The target is the molybdenum-pterin binding protein from Oleidesulfovibrio, shown here as a sequence that may be one domain of it. The binder is a small helical protein of 82 residues.

Target sequence: METSARNTFSGTVTAVTSSAVQSEVVITTASGNQIVTTITNNSRDRLGIAVGKKATALVKAPFVMLEKAAEPSPTSARNAFAGTVTGTIADEVVTEVNGTLQDGTPVCAVITTASAKKLGVEKGAKFIFFFKAPSPILVMD

Starting design: SEEEKYIKELIKLYDKILKDPKNFDKYYKKAKKTAKKLKKAIKEGKNLSKYLIILLMFEDVDDEDDFLSSLFNMKELYDKYN

Predicted structure:
Amino acid sequence: METSARNTFSGTVTAVTSSAVQSEVVITTASGNQIVTTITNNSRDRLGIAVGKKATALVKAPFVMLEKAAEPSPTSARNAFAGTVTGTIADEVVTEVNGTLQDGTPVCAVITTASAKKLGVEKGAKFIFFFKAPSPILVMD
Amino acid sequence: SEEEKYIKELIKLYDKILKDPKNFDKYYKKAKKTAKKLKKAIKEGKNLSKYLIILLMFEDVDDEDDFLSSLFNMKELYDKYN
């Protein structure tokens, strides 16, 4: 399970809701975190997605966003997790932000250095790490 | 700019994929070609730092879902700043 995606959320499919062309899939991790993802119906069928199946959601670091807040905003983002910055790697253009969610899950985001400065991103700072449902890709065990 | 032209074209194609899915293969094939042009334009242009995050979104795209996720995230980033 080696990929270029920096964020990995493994669990069990607990819900599938389908429309004409896309399916919303919910994966529940061992710690109880829920990852909501949207895939095409073709991918649902090709991967054999069904409730009870084990699956892994992969999220690329540039797809992860940061919000400076104590709690997730009640907005359109379906995947929002409180975490703490554990370190950064930056140049003048981009900043890689590494963090740990409350359940110990590592998380990685890549944002502009201007945004990192504006948000006050630094080791020990608390942020909401979030991504929208179309962002993850699914792989089956 | 050339980069912005391709970004706008990709956003239109993504919207067509969602609105007219029976022509998915047509729009998808055209979007793949346009994304290649965008990546080249970013790498060779004067505005690499402005578009670097978008370039990273399209690196190592392996399949259809991966590409659609990249299109979605590029549109979200573009809409946020324009």

Most of the starting design's contact comes from its third and fourth helices and the loop between them. On helix 3, the binder's S49, L52, I53 and M57 lie against a mostly greasy stretch of the target that includes V93, V94, V110 and F63. In the loop, the binder's E59 and D60 sit near target K60 and S4. Helix 4 is more polar: the binder's E64, D65, D66, S69, N73 and E76 hydrogen-bond or form salt bridges with target residues such as T40, S43, K60, S135 and K132, while F72 rests on K132 and P134. Away from all this, the binder's P21, in an early loop, touches target V21.

Nothing here has been tested at the bench: the structures are models, and each effect is judged by how well a structure prediction model rates the interface.

### Trial 1: S70→V

This substitution puts a greasy side chain on helix 4 of the binder. It is predicted to be harmless, scoring about level with the starting design, which stays the current lead. S70 makes only slight contact with target K60 and F63, whereas V70 rests properly on F63. That suits a greasy neighbor, but the binder's E64 loses its hydrogen bond to target T40 in the same model, which may offset the gain.

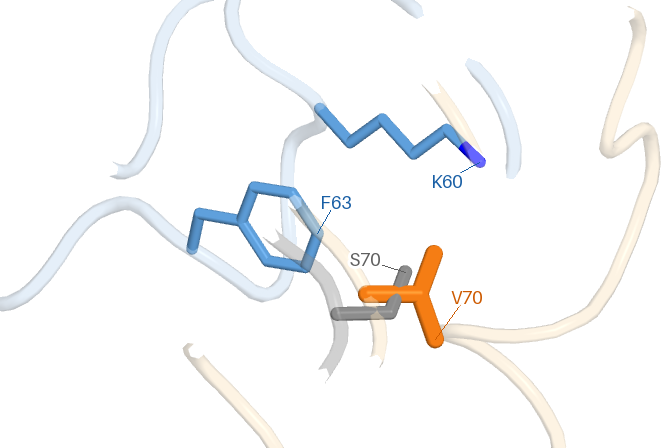
Close-up of S70→V near target K60 and F63, with the old side chain in gray, the new one in orange and the target's residues in blue. These views use one predicted model apiece and draw its polar contacts as dashes; the text follows the consensus of the predictions, so the two can differ.

### Trial 2: D63→E/D65→F/S70→L

One substitution falls in the loop before helix 4 and two on the helix itself. Together they are computed to be unfavorable, and the starting design remains the lead. In that design D65 hydrogen-bonds to target S43, while D63 and S70 make only passing contact. F65 cannot replace the charged group of D65, which is a likely part of the loss. The variant has no dependable predicted placement, so its new contacts are unknown and the three changes cannot be separated.

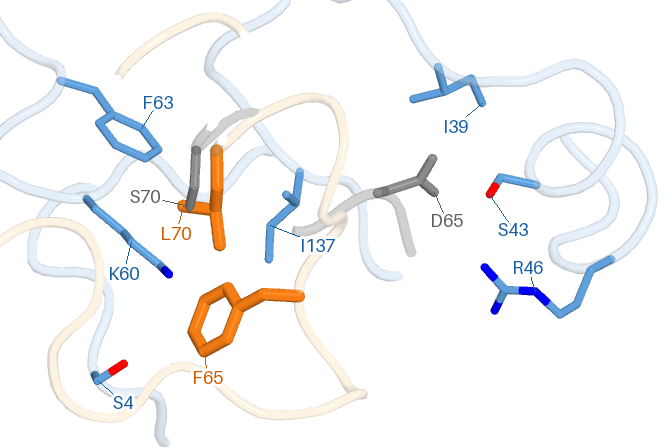
Close-up of D65→F and S70→L, laid onto the earlier design's pose, near target residues including S43, R46, F63 and I137.

### Trial 3: A41→K/D66→E/S70→A

The first change is on helix 2, the other two on helix 4. The set scores neither clearly above nor below the current lead and is not carried forward. Residue 41 has no steady contact with the target before or after. E66 keeps D66's packing on target I137 but not its salt bridge with target K60, even though the charge is the same. A70 touches F63 only lightly. The contacts do not say why losing the salt bridge costs so little here.

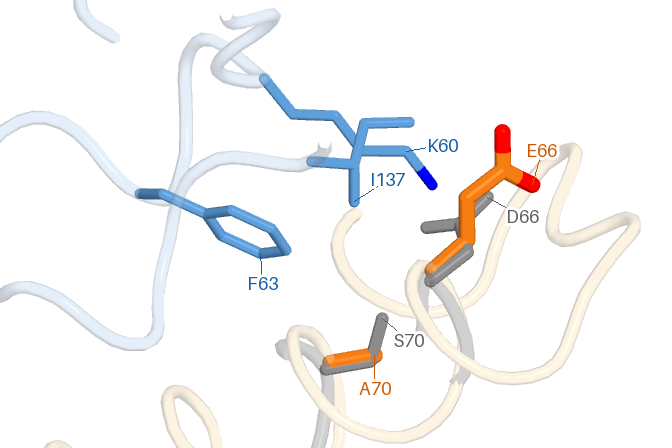
Close-up of D66→E and S70→A near target K60, F63 and I137.

### Trial 4: L18→Y/L52→I

L18 is on helix 1 and L52 in the middle of helix 3. The pair is predicted to be tolerated, with no real change in rank, so the lead stands. Y18 rests on target Q22, which L18 merely grazes. I52 covers target V93 and V94 just as L52 does, as might be expected from two greasy side chains of equal size.

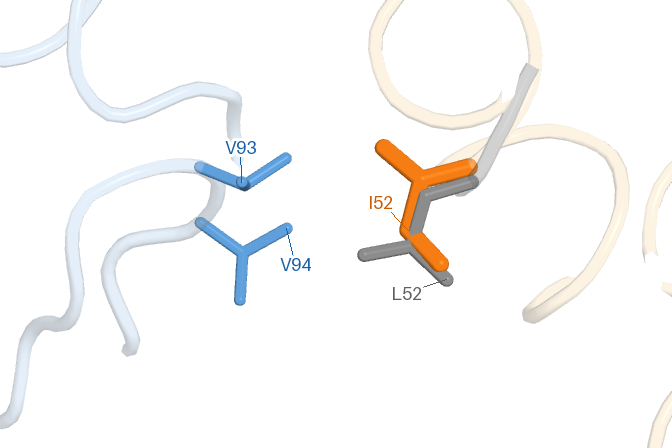
Close-up of L52→I near target V93 and V94.

### Trial 5: N73→Y

This single substitution is on the binding face of helix 4. It is predicted to be damaging, and the lead is unchanged. N73 does two jobs, packing on target F63 and hydrogen-bonding to target S135. Tyrosine is much larger, and it probably does not fit in the space asparagine occupies. The model gives no trustworthy position for Y73, so this remains an inference.

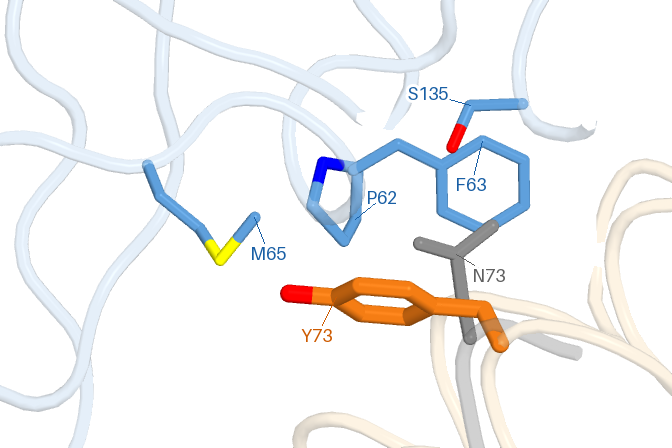
Close-up of N73→Y near target P62, F63, M65 and S135.

### Trial 6: M57→Y

M57 sits near the end of helix 3. Its replacement by tyrosine ranks worse than the current lead and is dropped. The original side chain packs on target F63. Methionine is slim and flexible, while tyrosine is rigid and carries a polar hydroxyl, so a poorer fit against this greasy neighbor is the likely problem. Again, the variant's own contacts cannot be read with confidence.

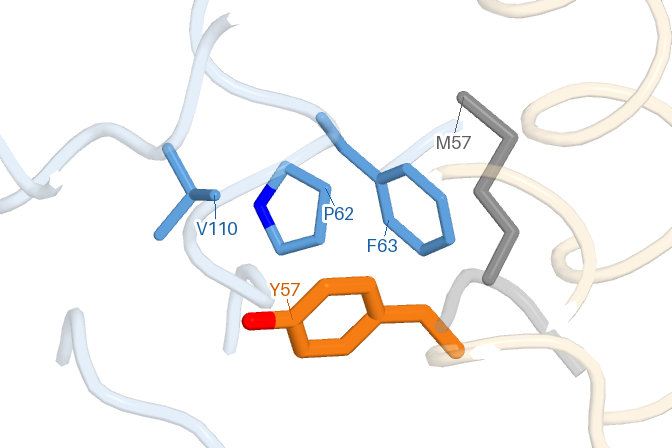
Close-up of M57→Y near target P62, F63 and V110.

### Trial 7: E59→A

Here the glutamate in the loop between helices 3 and 4 is cut back to alanine. The substitution is computed to be neutral, and the lead stays as it was. Residue 59 hydrogen-bonds to target K60 through its backbone, and that bond is present with either side chain. Removing the carboxylate therefore leaves the listed contact intact.

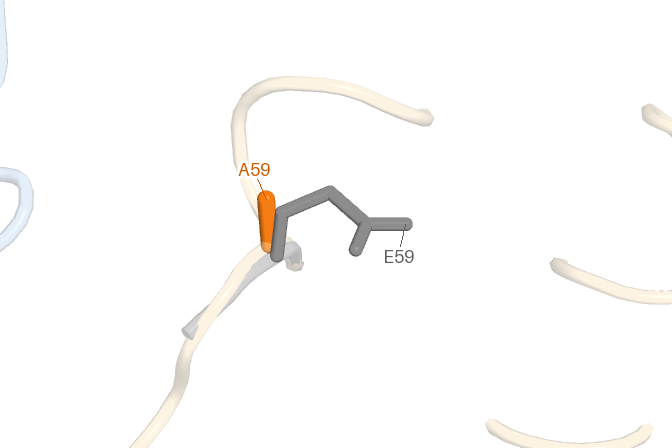
Close-up of E59→A, with no target residue close enough to be drawn.

### Trial 8: V61→I

V61 is in the same binder loop, and isoleucine makes it slightly larger. The change makes no meaningful difference to the predicted rank and is not adopted. Both side chains only brush target K60. One extra carbon on a residue that contributes so little contact would not be expected to matter much.

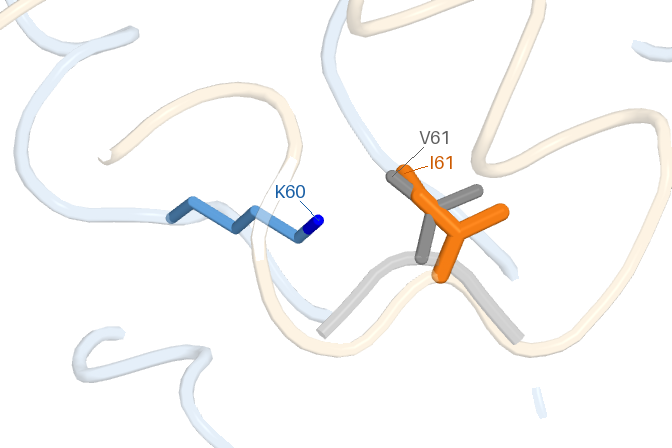
Close-up of V61→I near target K60.

### Trial 9: L52→Y/D65→M

This pair changes the center of helix 3 and the start of helix 4. It scores below the current lead, which is kept. L52 packs on target V93 and V94, and D65 hydrogen-bonds to target S43. Methionine cannot make D65's polar interaction, and tyrosine is bulkier than leucine, so either change could be at fault. With no reliable placement for the variant, the blame cannot be divided.

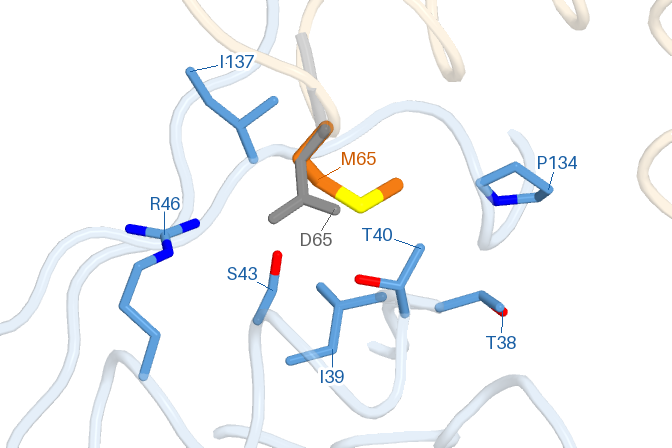
Close-up of D65→M, laid onto the earlier design's pose, near target residues including T40, S43, R46 and I137.

### Trial 10: L18→T/F72→L/E76→K

One substitution is on helix 1, and two are toward the end of helix 4. The combination is predicted to be harmful, and the lead does not move. F72 packs on target K132 and P134, and E76 forms a salt bridge with the same K132. Lysine at 76 places a positive charge where the target already has one, so repulsion is a reasonable suspicion. The contributions of T18 and L72 remain untested on their own.

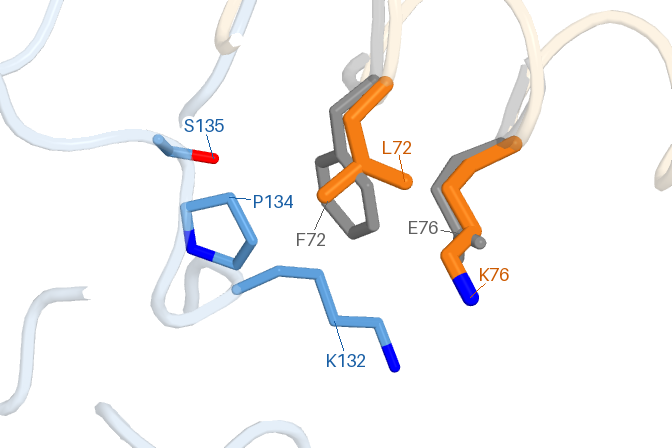
Close-up of F72→L and E76→K near target K132, P134 and S135.

### Trial 11: F67→L

F67 is on helix 4 but has no steady contact with the target. Its replacement by leucine is predicted to be helpful, and this design becomes the current lead. L67 does not touch the target either. Elsewhere, the binder's D60 gains a hydrogen bond to target S4, while D66 loses its salt bridge with target K60. This exchange does not clearly explain the improvement; an indirect effect through the binder's own packing is possible.

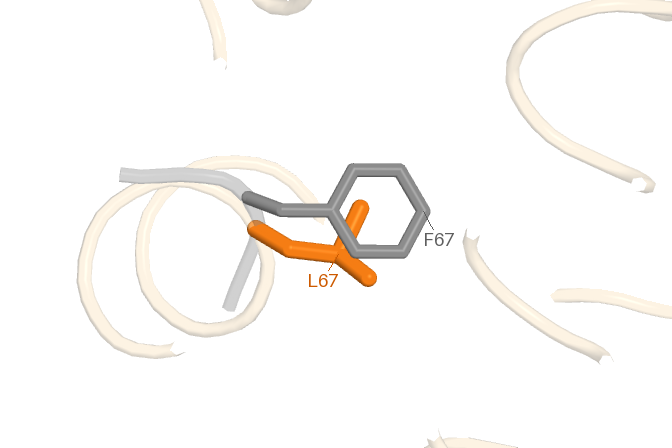
Close-up of F67→L, with no target residue close enough to be drawn.

### Trial 12: I53→L

I53 lies on helix 3, facing the target's strands. Swapping it for leucine ranks about level with the F67→L design, which remains the lead. I53 packs on target V94, V110 and I111; L53 keeps only V110, and the binder's M57 lets go of target P62. The contact list shrinks without a matching fall in rank, and nothing in it says why.

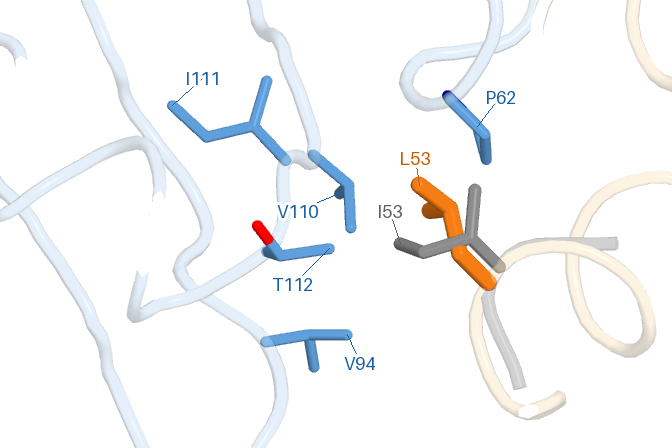
Close-up of I53→L near target P62, V94, V110, I111 and T112.

### Trial 13: P21→A/T34→V/L52→E

These substitutions are in the early loop, on helix 2 and on helix 3. Together they are computed to be strongly unfavorable, a large drop, and the lead is retained. P21 packs on target V21, T34 has no steady contact, and L52 covers target V93 and V94. Glutamate at 52 brings a negative charge to a greasy patch with target D91 close by, which is a plausible main cause. The variant has no dependable pose, and the trial does not isolate that change.

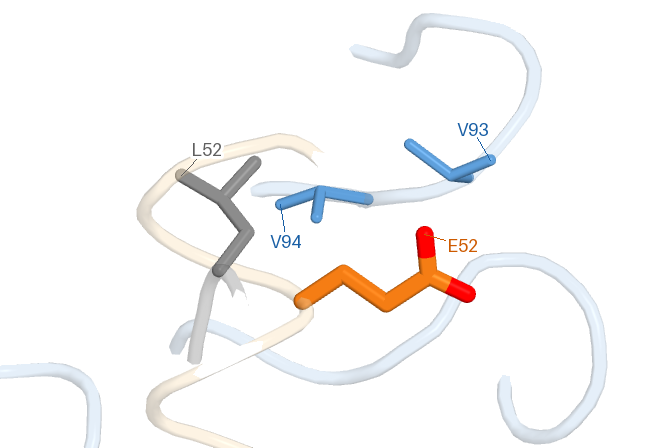
Close-up of L52→E near target V93 and V94.

### Trial 14: N23→E/L68→R

N23 is in the early loop, away from the target, and L68 is on helix 4. The pair is predicted to be advantageous and is carried forward as the new lead. Residue 23 has no steady target contact in either form. L68 only grazes target Q22 and T40, whereas the side chain of R68 hydrogen-bonds to the backbone of target T38. The longer, polar arginine probably helps, though the pair was not split.

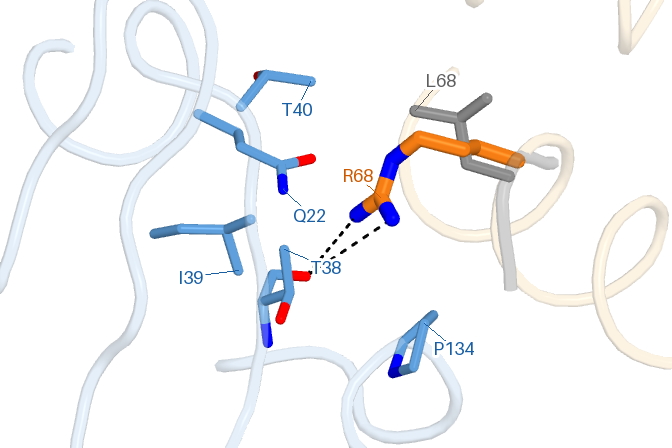
Close-up of L68→R near target Q22, T38, I39, T40 and P134.

### Trial 15: L18→M/D66→M/L77→R

Helix 1 receives one change and helix 4 two. The trio scores above the current lead and replaces it. M66 packs on target T3, K60 and I137, where D66 had only light contact. R77 hydrogen-bonds to the backbone of target P62 and packs on M65, while M18 adds a faint touch on Q22. There is a cost, since R68 loses its bond to T38. The wider contact of M66 and R77 may explain the gain, but the three are untested singly.

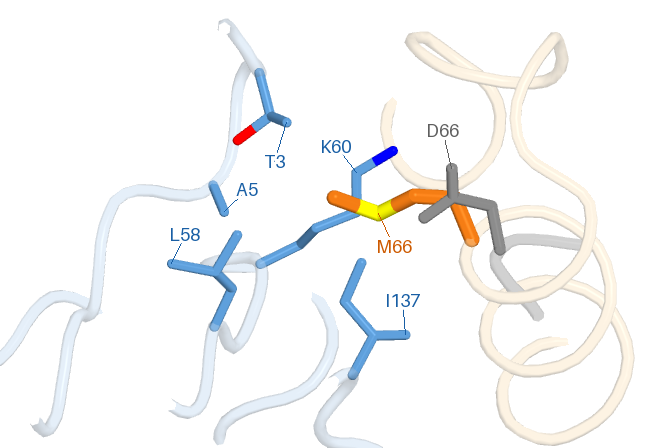
Close-up of D66→M near target T3, A5, L58, K60 and I137.

### Trial 16: L52→K

Position 52, in the middle of helix 3, now receives a lysine. This single substitution is computed to be favorable, and it joins the lead. K52 still packs on target V93 and V94, as L52 does. Its positive charge also suits a site near target D91, although no salt bridge appears in this model. Nearby, the binder's E59 regains its backbone hydrogen bond to target K60 but loses one to S4, and D60 loses a salt bridge with K60.

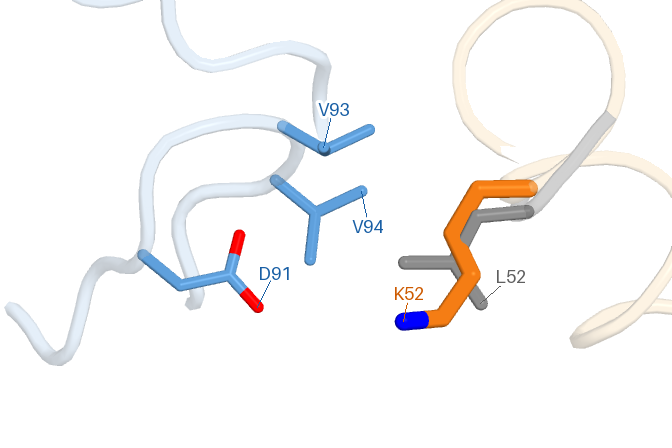
Close-up of L52→K near target D91, V93 and V94.

### Trial 17: I53→L/S69→A/S70→A

The last set changes one residue on helix 3 and two neighbors on helix 4. It ranks better than the current lead and is carried forward. L53 packs on target P62 and V110. A69 gives up S69's hydrogen bond to the backbone of S135 but packs on F63 and S135, and A70 also rests on F63. K52 now forms a salt bridge with target D91, and the binder's L56 and M66 gain greasy contacts. Small, nonpolar side chains suit the area around F63, but no single change can be credited.

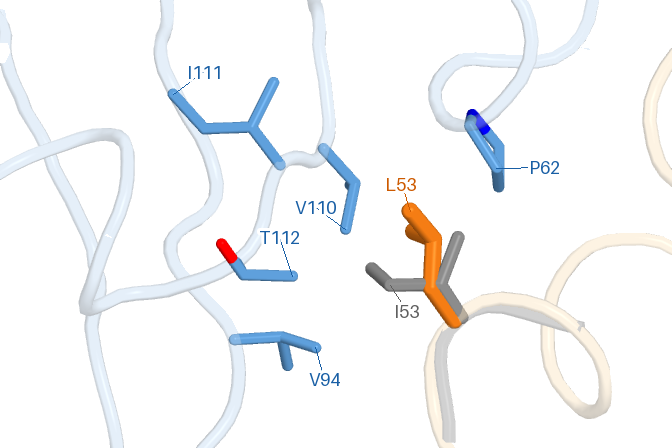
Close-up of I53→L near target P62, V94, V110, I111 and T112.

This last design is the overall best, and it is predicted to be far better than the starting one.

Final design: SEEEKYIKELIKLYDKIMKDPKEFDKYYKKAKKTAKKLKKAIKEGKNLSKYKLILLMFEDVDDEDMLRAALFNMKERYDKYN

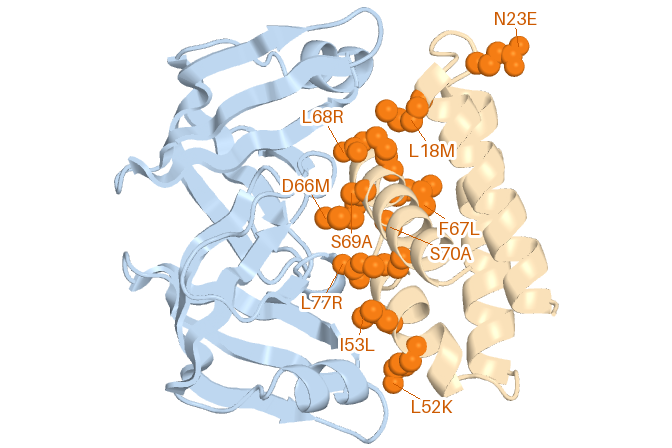
The whole final complex, with the target in pale blue, the binder in pale orange and the side chains that differ from the start shown as orange spheres.

### What this target wants from a binder

The predictions favor a helix like helix 3 laid over target V93, V94, V110 and F63. Position 52 is its most telling site. Lysine is favored there on its own, combining a long chain for the valines with a positive charge for D91. Isoleucine is tolerated, while the sets containing tyrosine or glutamate fare worse. Position 57 should stay slim and greasy: methionine is kept, and tyrosine is damaging. Position 53 accepts isoleucine or leucine.

On helix 4, an acid at 65 is worth keeping for target S43 and R46, since both sets that replace it with a greasy residue lose ground. An acid at 76 suits K132, and a lysine there is best avoided, though it was tried only in company. Asparagine at 73 should stay, because it serves F63 and S135 together and tyrosine does not replace it. Small residues suit position 70, and alanine at 69 belongs to a favorable set. Methionine at 66 and arginines at 68 and 77 also arrive in favorable groups, so their separate worth is unproven.

Finally, F67→L is a reminder that a residue with no contact of its own can still shift the prediction.